Q: The target is ferredoxin from Pseudomonadota, with the sequence: MTTLTPESAQTTMTTMTVMPSGKSYEVATGTTLLKALQSVGEPIKSKCGGEAKCEACHVFVTSGRKTLSKIRPAENEKLDGMVGISSNSRLACQAVLGTEPITVELIA

The starting minibinder is: SRRRLMEEFAELFIRMGRDFGEPKTEKYVRHLLRRGNAEMLIDMMKNVVRRLLRKHPERRREIEEYRRRLDRIAEMLLQ

Co-folded model of the target and the binder:
Amino acid sequence: MTTLTPESAQTTMTTMTVMPSGKSYEVATGTTLLKALQSVGEPIKSKCGGEAKCEACHVFVTSGRKTLSKIRPAENEKLDGMVGISSNSRLACQAVLGTEPITVELIA
Amino acid sequence: SRRRLMEEFAELFIRMGRDFGEPKTEKYVRHLLRRGNAEMLIDMMKNVVRRLLRKHPERRREIEEYRRRLDRIAEMLLQ
Repeated sequence: MTTLTPESAQTTMTTMTVMPSGKSYEVATGTTLLKALQSVGEPIKSKCGGEAKCEACHVFVTSGRKTLSKIRPAENEKLDGMVGISSNSRLACQAVLGTEPITVELIA
Repeated sequence: SRRRLMEEFAELFIRMGRDFGEPKTEKYVRHLLRRGNAEMLIDMMKNVVRRLLRKHPERRREIEEYRRRLDRIAEMLLQ
């Protein structure tokens, strides 16, 4: 169809800012937040292989959370039973990056 | 001051978590206190209270008493 547009390049990027480190990264849209964090070497854990069954990948998304994929029922149910949940909480393995910049706070 | 109010909120919130067998609450509260994020701290408190009311219906009056004290401090933080 349109061979001259950058949109056919398959690599739309967005900016992920990670706290507390304060670092910003260019990451691919359409990947999970967990994979994006792992790809840039930020210290994020996952115990269940990204199946929304553990709380190890719990993060706070303090800016831009609307760009992330919707919280689906399984993720919502898991979050609802967790200690330390807030309205900004996501399981990084379930959150798919959209096109707007985000800020993610890792929980030590 | 705002910092002192946040510390007072945090101390009470941690005590609530401990009284109801959720000592992990302290880790999250101290994280948010360190970050100075009063809005998230208050939001987290509301989520914890909801869960405690679900898990401990026989201790509802005690949980509500914690909630009322925490809400009073939260009102001062948001002014």

All structures and binding effects discussed here are computed, not measured.

What happens when the binder takes K24E and R59L together?

A: Lys24, in helix 2, forms a salt bridge with target Glu55, while loop residue Arg59 has no lasting target contact. The pair is predicted to be neutral, so the starting design remains the reference, the best so far. Binder Glu24 and Glu22 now rest against target Val83, but binder Leu32 leaves target Phe60, and binder Asn47 loses its hydrogen bond to the target's Ile85 backbone. Gains and losses may cancel.

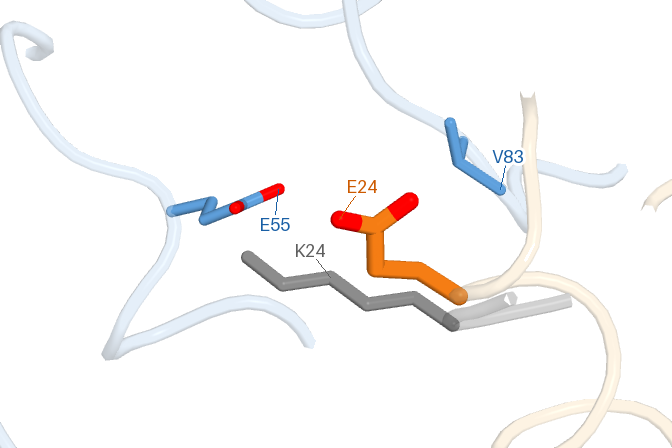
K24E beside target Glu55 and Val83, with the old side chain in gray, the new one in orange and target residues in blue. In every panel, a dashed line is a polar contact in that particular model; the text goes by what most predictions agree on, which may be fewer bonds.

Q: What about R35A?

A: Arg35, in helix 2, lies against target Glu105 and forms a salt bridge with it. The mutant comes out level in the prediction and is not kept. Alanine only grazes that glutamate, which suggests the salt bridge brings little net benefit.

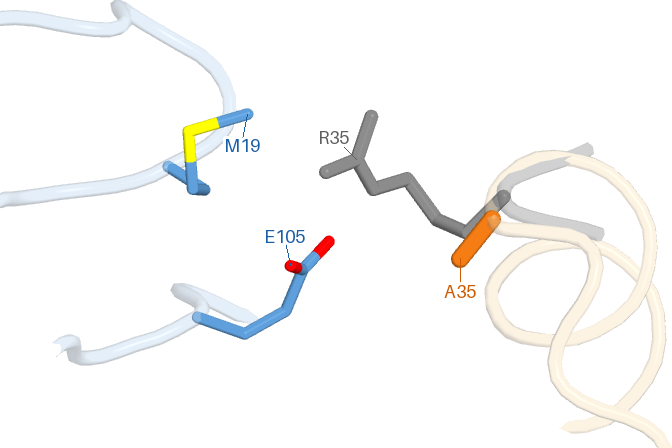
R35A with target Met19 and Glu105.

Q: And R54G, in helix 3?

A: Arg54 only brushes target Asp80. The prediction is essentially unchanged, and the reference stays. Glycine makes no stable contact, probably a small loss at so peripheral a position. Elsewhere, binder Glu22 meets target Val83 and binder Tyr28 hydrogen-bonds to target His58, while binder Leu32 leaves target Phe60 and binder Asp43 loses a hydrogen bond to target Ser87.

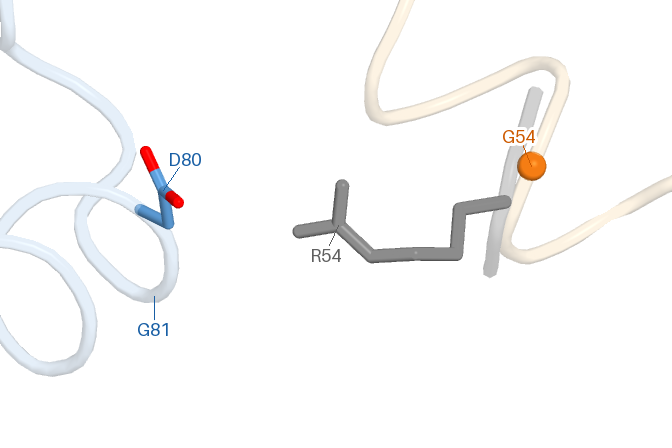
R54G with target Asp80 and Gly81.

Q: How does M44W fare?

A: Met44, in helix 3, nestles against target Phe60 and Gly84. Tryptophan is predicted to be deleterious and is dropped. The binder can no longer be placed reliably, so there are no new contacts to read. A rigid double ring may not fit where flexible methionine does.

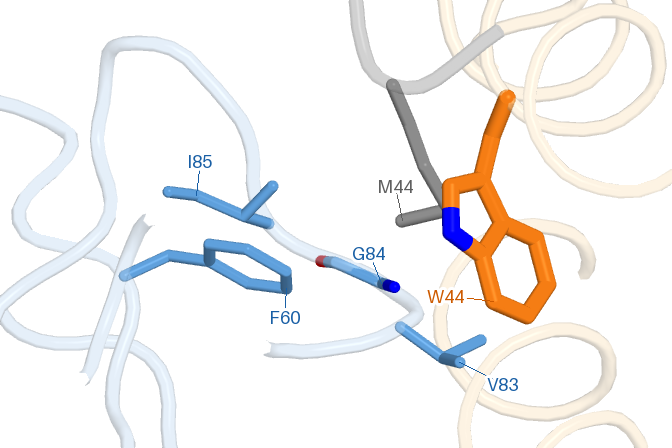
M44W with target Phe60, Val83, Gly84 and Ile85.

Q: What does M44Y do at the same position?

A: It replaces the same methionine against target Phe60 and Gly84. This mutant also comes out behind in the prediction and is set aside. Its binding arrangement is uncertain, consistent with a site too tight for large aromatics.

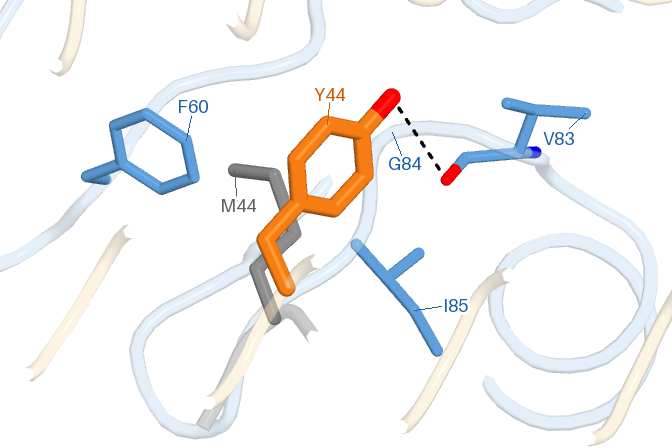
M44Y with target Phe60, Val83, Gly84 and Ile85.

Q: What about H31L with R35W?

A: Both helix 2 residues lean on target Glu105, His31 with a hydrogen bond and Arg35 with its salt bridge. The prediction puts the pair behind, so the reference holds. No dependable complex emerges. Losing the histidine's hydrogen bond or adding tryptophan's bulk could be responsible, but neither mutation is isolated.

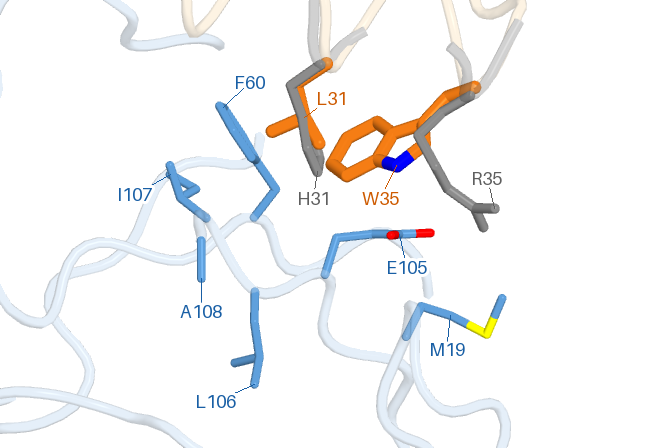
H31L and R35W with target Met19, Phe60, Glu105, Leu106, Ile107 and Ala108.

Q: And E22D with Y28D?

A: Loop residue Glu22 skims target Val83, while Tyr28, in helix 2, lies across target Val83, Gly84 and Ile107. The combination is predicted to be strongly deleterious and is discarded. The binder finds no convincing placement. Trading a broad ring for a short, charged group on a nonpolar patch is the likelier cause, though E22D may contribute.

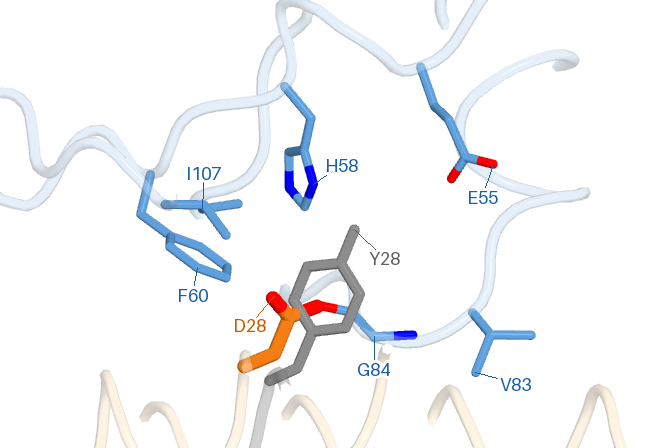
Y28D with target Glu55, His58, Phe60, Val83, Gly84 and Ile107.

Q: How does N47H compare?

A: Asn47, in helix 3, touches target Ile85 and hydrogen-bonds to its backbone. Histidine comes out ahead in the prediction, making this mutant the reference. The hydrogen bond goes, but the ring covers target Ile85 and Ser86. Broader coverage of this loop may be worth more than that bond.

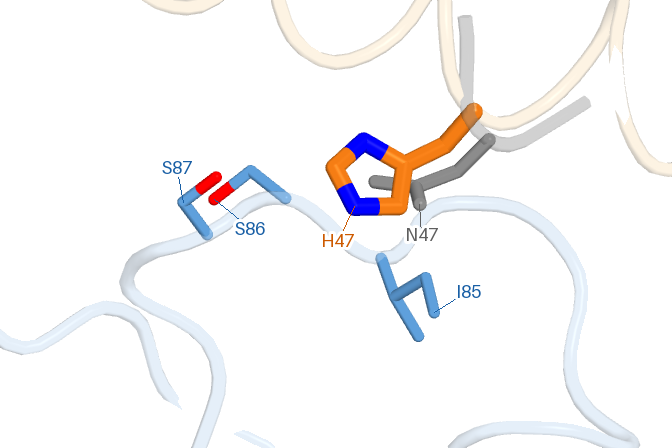
N47H with target Ile85, Ser86 and Ser87.

Q: What happens with N37D?

A: Asn37 sits in a binder loop without a persistent target contact. Aspartate is predicted to be deleterious and is not adopted. It has no persistent contact either, so the contacts do not explain the result.

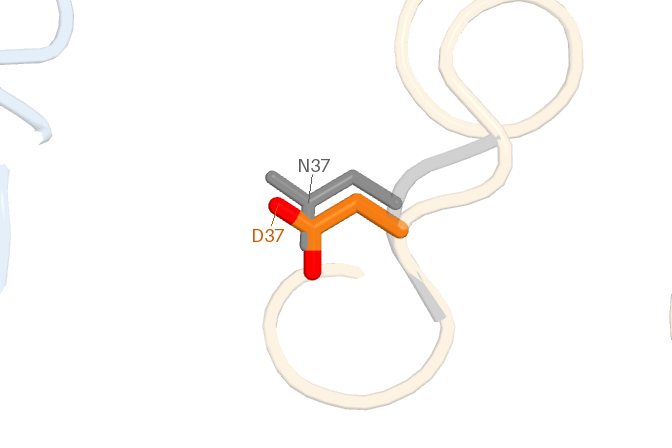
N37D, with no target residue near enough to be drawn.

Q: What about L32Q together with M44Q?

A: In this reference, Leu32 of helix 2 lightly touches target Phe60, and binder Met44 sits against target Phe60 and Gly84. The mutant falls behind in the prediction and is dropped. Binder Gln32 grazes target Phe60 and Glu105, while binder Gln44 meets target Ser86 and hydrogen-bonds to the target's Gly84 backbone. Binder Met40 also reaches target Ser86 and Asn88, and binder Arg51 bonds to the target's Met82 backbone. These additions apparently fail to repay the lost hydrophobic character near target Phe60, though the mutations cannot be judged separately.

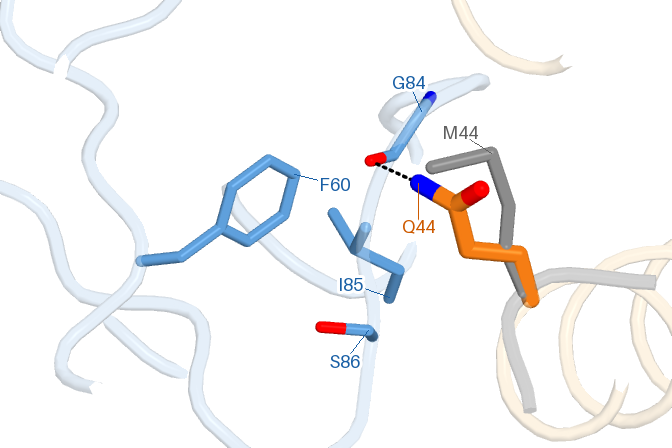
M44Q with target Phe60, Gly84, Ile85 and Ser86.

Q: And T25M with M40T?

A: Thr25, in helix 2, just reaches target Val83, and Met40, in helix 3, rests on target Phe60. Together the mutations are predicted to be beneficial, and both join N47H in the reference. Binder Met25 settles onto target Val83, while binder Thr40 stays against target Phe60 and hydrogen-bonds to target Asn88. Binder Met44 shifts from target Phe60 to Ile85, and binder Tyr28 loses target Val83. The new nonpolar contact, the hydrogen bond or both could explain the gain.

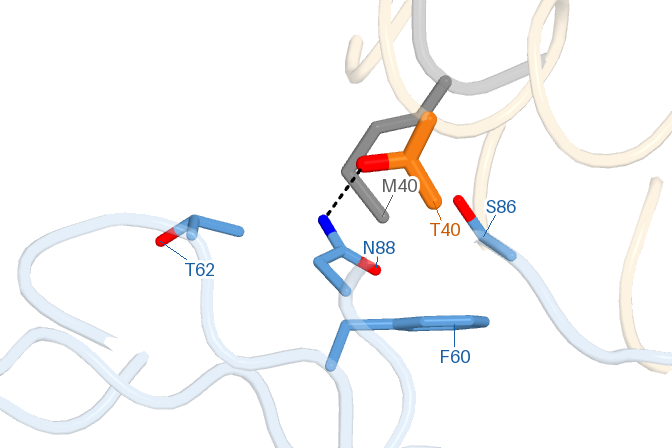
M40T with target Phe60, Thr62, Ser86 and Asn88.

Q: What does H47W do?

A: Binder His47 lies along target Ile85 and Ser86. Tryptophan is predicted to be neutral, so histidine stays. The larger ring keeps those contacts and also touches and hydrogen-bonds to target Ser87. Histidine may already supply most of what a ring can offer here.

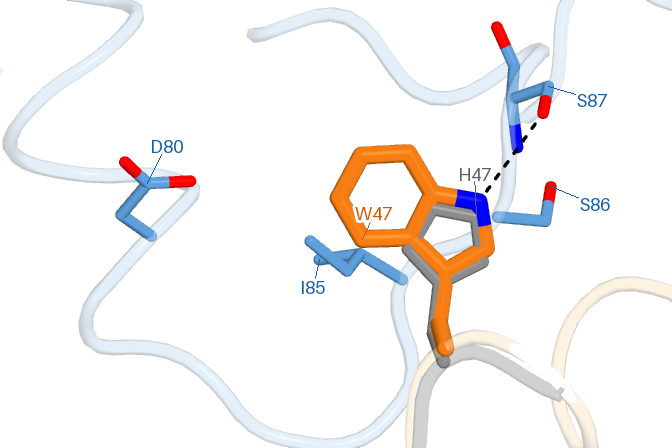
H47W with target Asp80, Ile85, Ser86 and Ser87.

Q: How does M44W fare in this reference?

A: Binder Met44 now contacts target Gly84 and Ile85. The mutant comes out far behind in the prediction and is rejected. Again there is no trustworthy bound structure, reinforcing the inference that this position lacks room for a bulky ring.

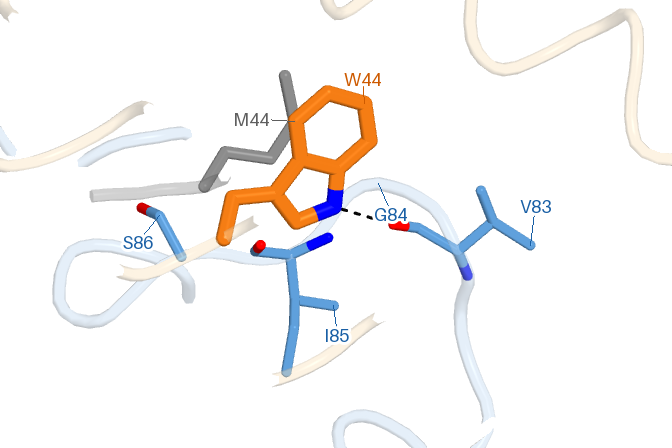
M44W with target Val83, Gly84, Ile85 and Ser86.

Q: What about L32D?

A: Binder Leu32 presses against target Phe60 here. Aspartate is predicted to be strongly deleterious, so leucine remains. The binder's position becomes uncertain, plausibly because burying a carboxylate against a phenyl ring strips away its water without offering a partner.

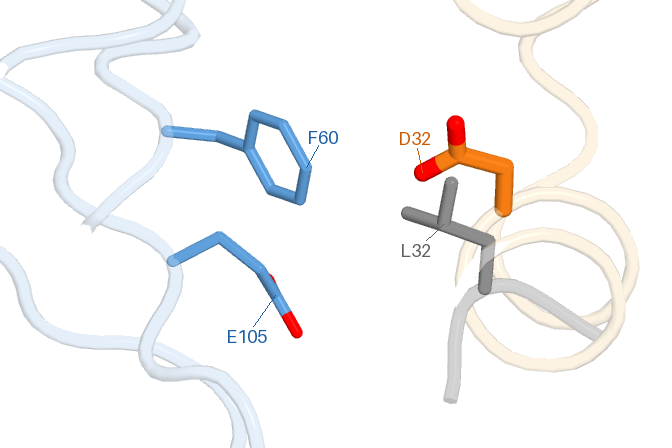
L32D with target Phe60 and Glu105.

Q: And R35M?

A: Binder Arg35 now stretches over target Met19, Pro20 and Glu105, keeping its salt bridge to the glutamate. Methionine comes out far ahead in the prediction and enters the reference. It touches the same residues without the salt bridge, and binder Tyr28 regains target Val83. Since alanine is neutral in the starting design, removing the charge alone seems insufficient. A long nonpolar chain probably suits the target's methionine and proline.

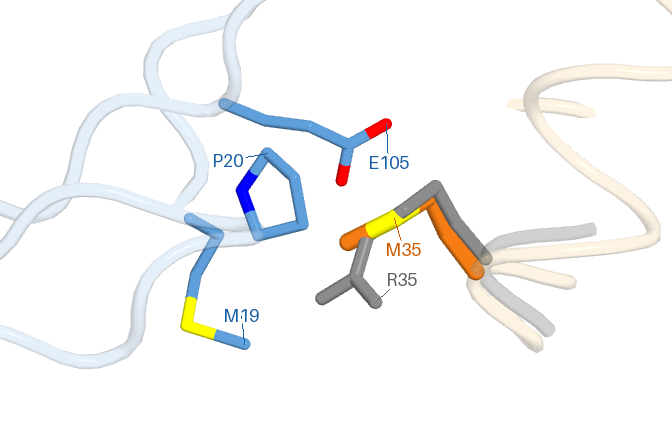
R35M with target Met19, Pro20 and Glu105.

Q: What happens with T40S?

A: Binder Thr40 touches target Phe60 and hydrogen-bonds to target Asn88. The prediction puts serine far behind, and threonine is retained. Serine keeps the hydrogen bond but loses the contact with the ring. Binder Asp43 also settles against target Ser86 and Ser87 while losing its hydrogen bond to the former. Threonine's methyl group likely supplies an important nonpolar contact, which methionine can also make at this position.

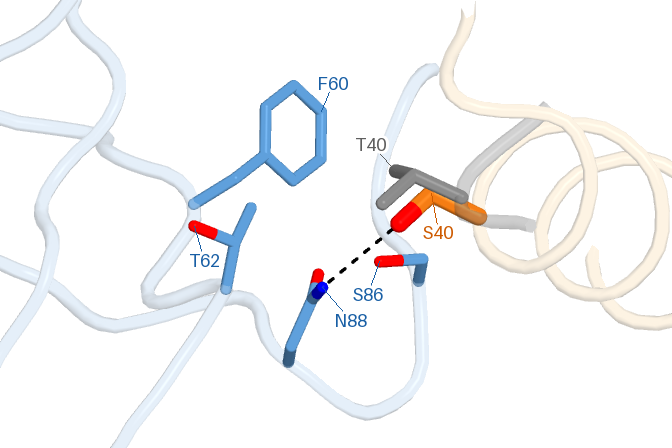
T40S with target Phe60, Thr62, Ser86 and Asn88.

Q: How does R51K compare?

A: Arg51, in helix 3, makes only glancing contact with target Asp80, Gly81 and Met82. The mutant ties with the reference in the prediction and is not carried forward. Lysine merely brushes target Met82, and a swap that preserves charge at the rim probably changes little.

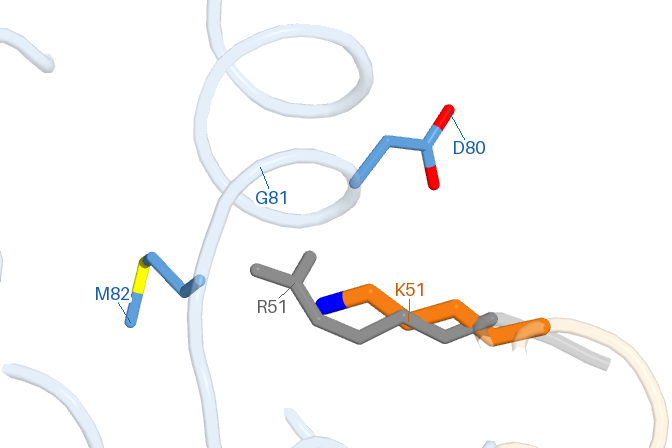
R51K with target Asp80, Gly81 and Met82.

Q: Which design is best overall?

A: The one carrying T25M, R35M, M40T and N47H, which comes out far ahead of the start in the prediction and has a confidently modelled interface. Its sequence is: SRRRLMEEFAELFIRMGRDFGEPKMEKYVRHLLRMGNAETLIDMMKHVVRRLLRKHPERRREIEEYRRRLDRIAEMLLQ

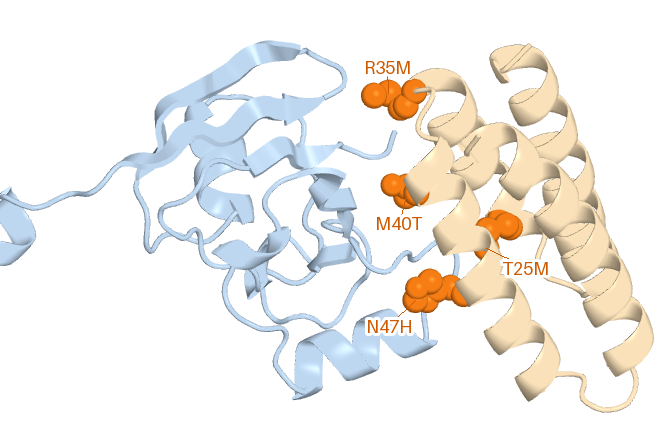
The whole final complex, with the target in pale blue, the binder in pale orange and side chains that differ from the start as orange spheres.

Q: What does this target want from a binder?

A: The predictions favor well-fitted nonpolar contacts from helices 2 and 3, supported by hydrogen bonds. On helix 2, that means an aromatic Tyr28 over target Val83, Gly84 and Ile107, a hydrophobic Leu32 on target Phe60, and a long, uncharged Met35 across target Met19, Pro20 and Glu105. Binder His31 and loop residue Asn37 hydrogen-bond to target Glu105, and the histidine also bonds to the target's Leu106 backbone. Binder Met25 has a less certain role, since it is never changed alone and is not among the final design's main contacts.

On helix 3, the predictions favor Thr40, which combines contact with target Phe60 and a hydrogen bond to target Asn88. They also favor a flexible Met44 against target Gly84 and Ile85, and a ring such as His47 along target Ile85 and Ser86. Binder Asp43 adds hydrogen bonds to target Ser86 and Ser87.

They disfavor large aromatics at binder position 44, serine at 40, and aspartate at 32, 37 and probably 28, as well as glutamines at 32 and 44 together and H31L paired with R35W. Binder positions 24, 51, 54 and 59 tolerate the mutations tried. Overall, predicted binding seems to depend more on side chains that fit the target's nonpolar patches than on keeping salt bridges or adding hydrogen bonds.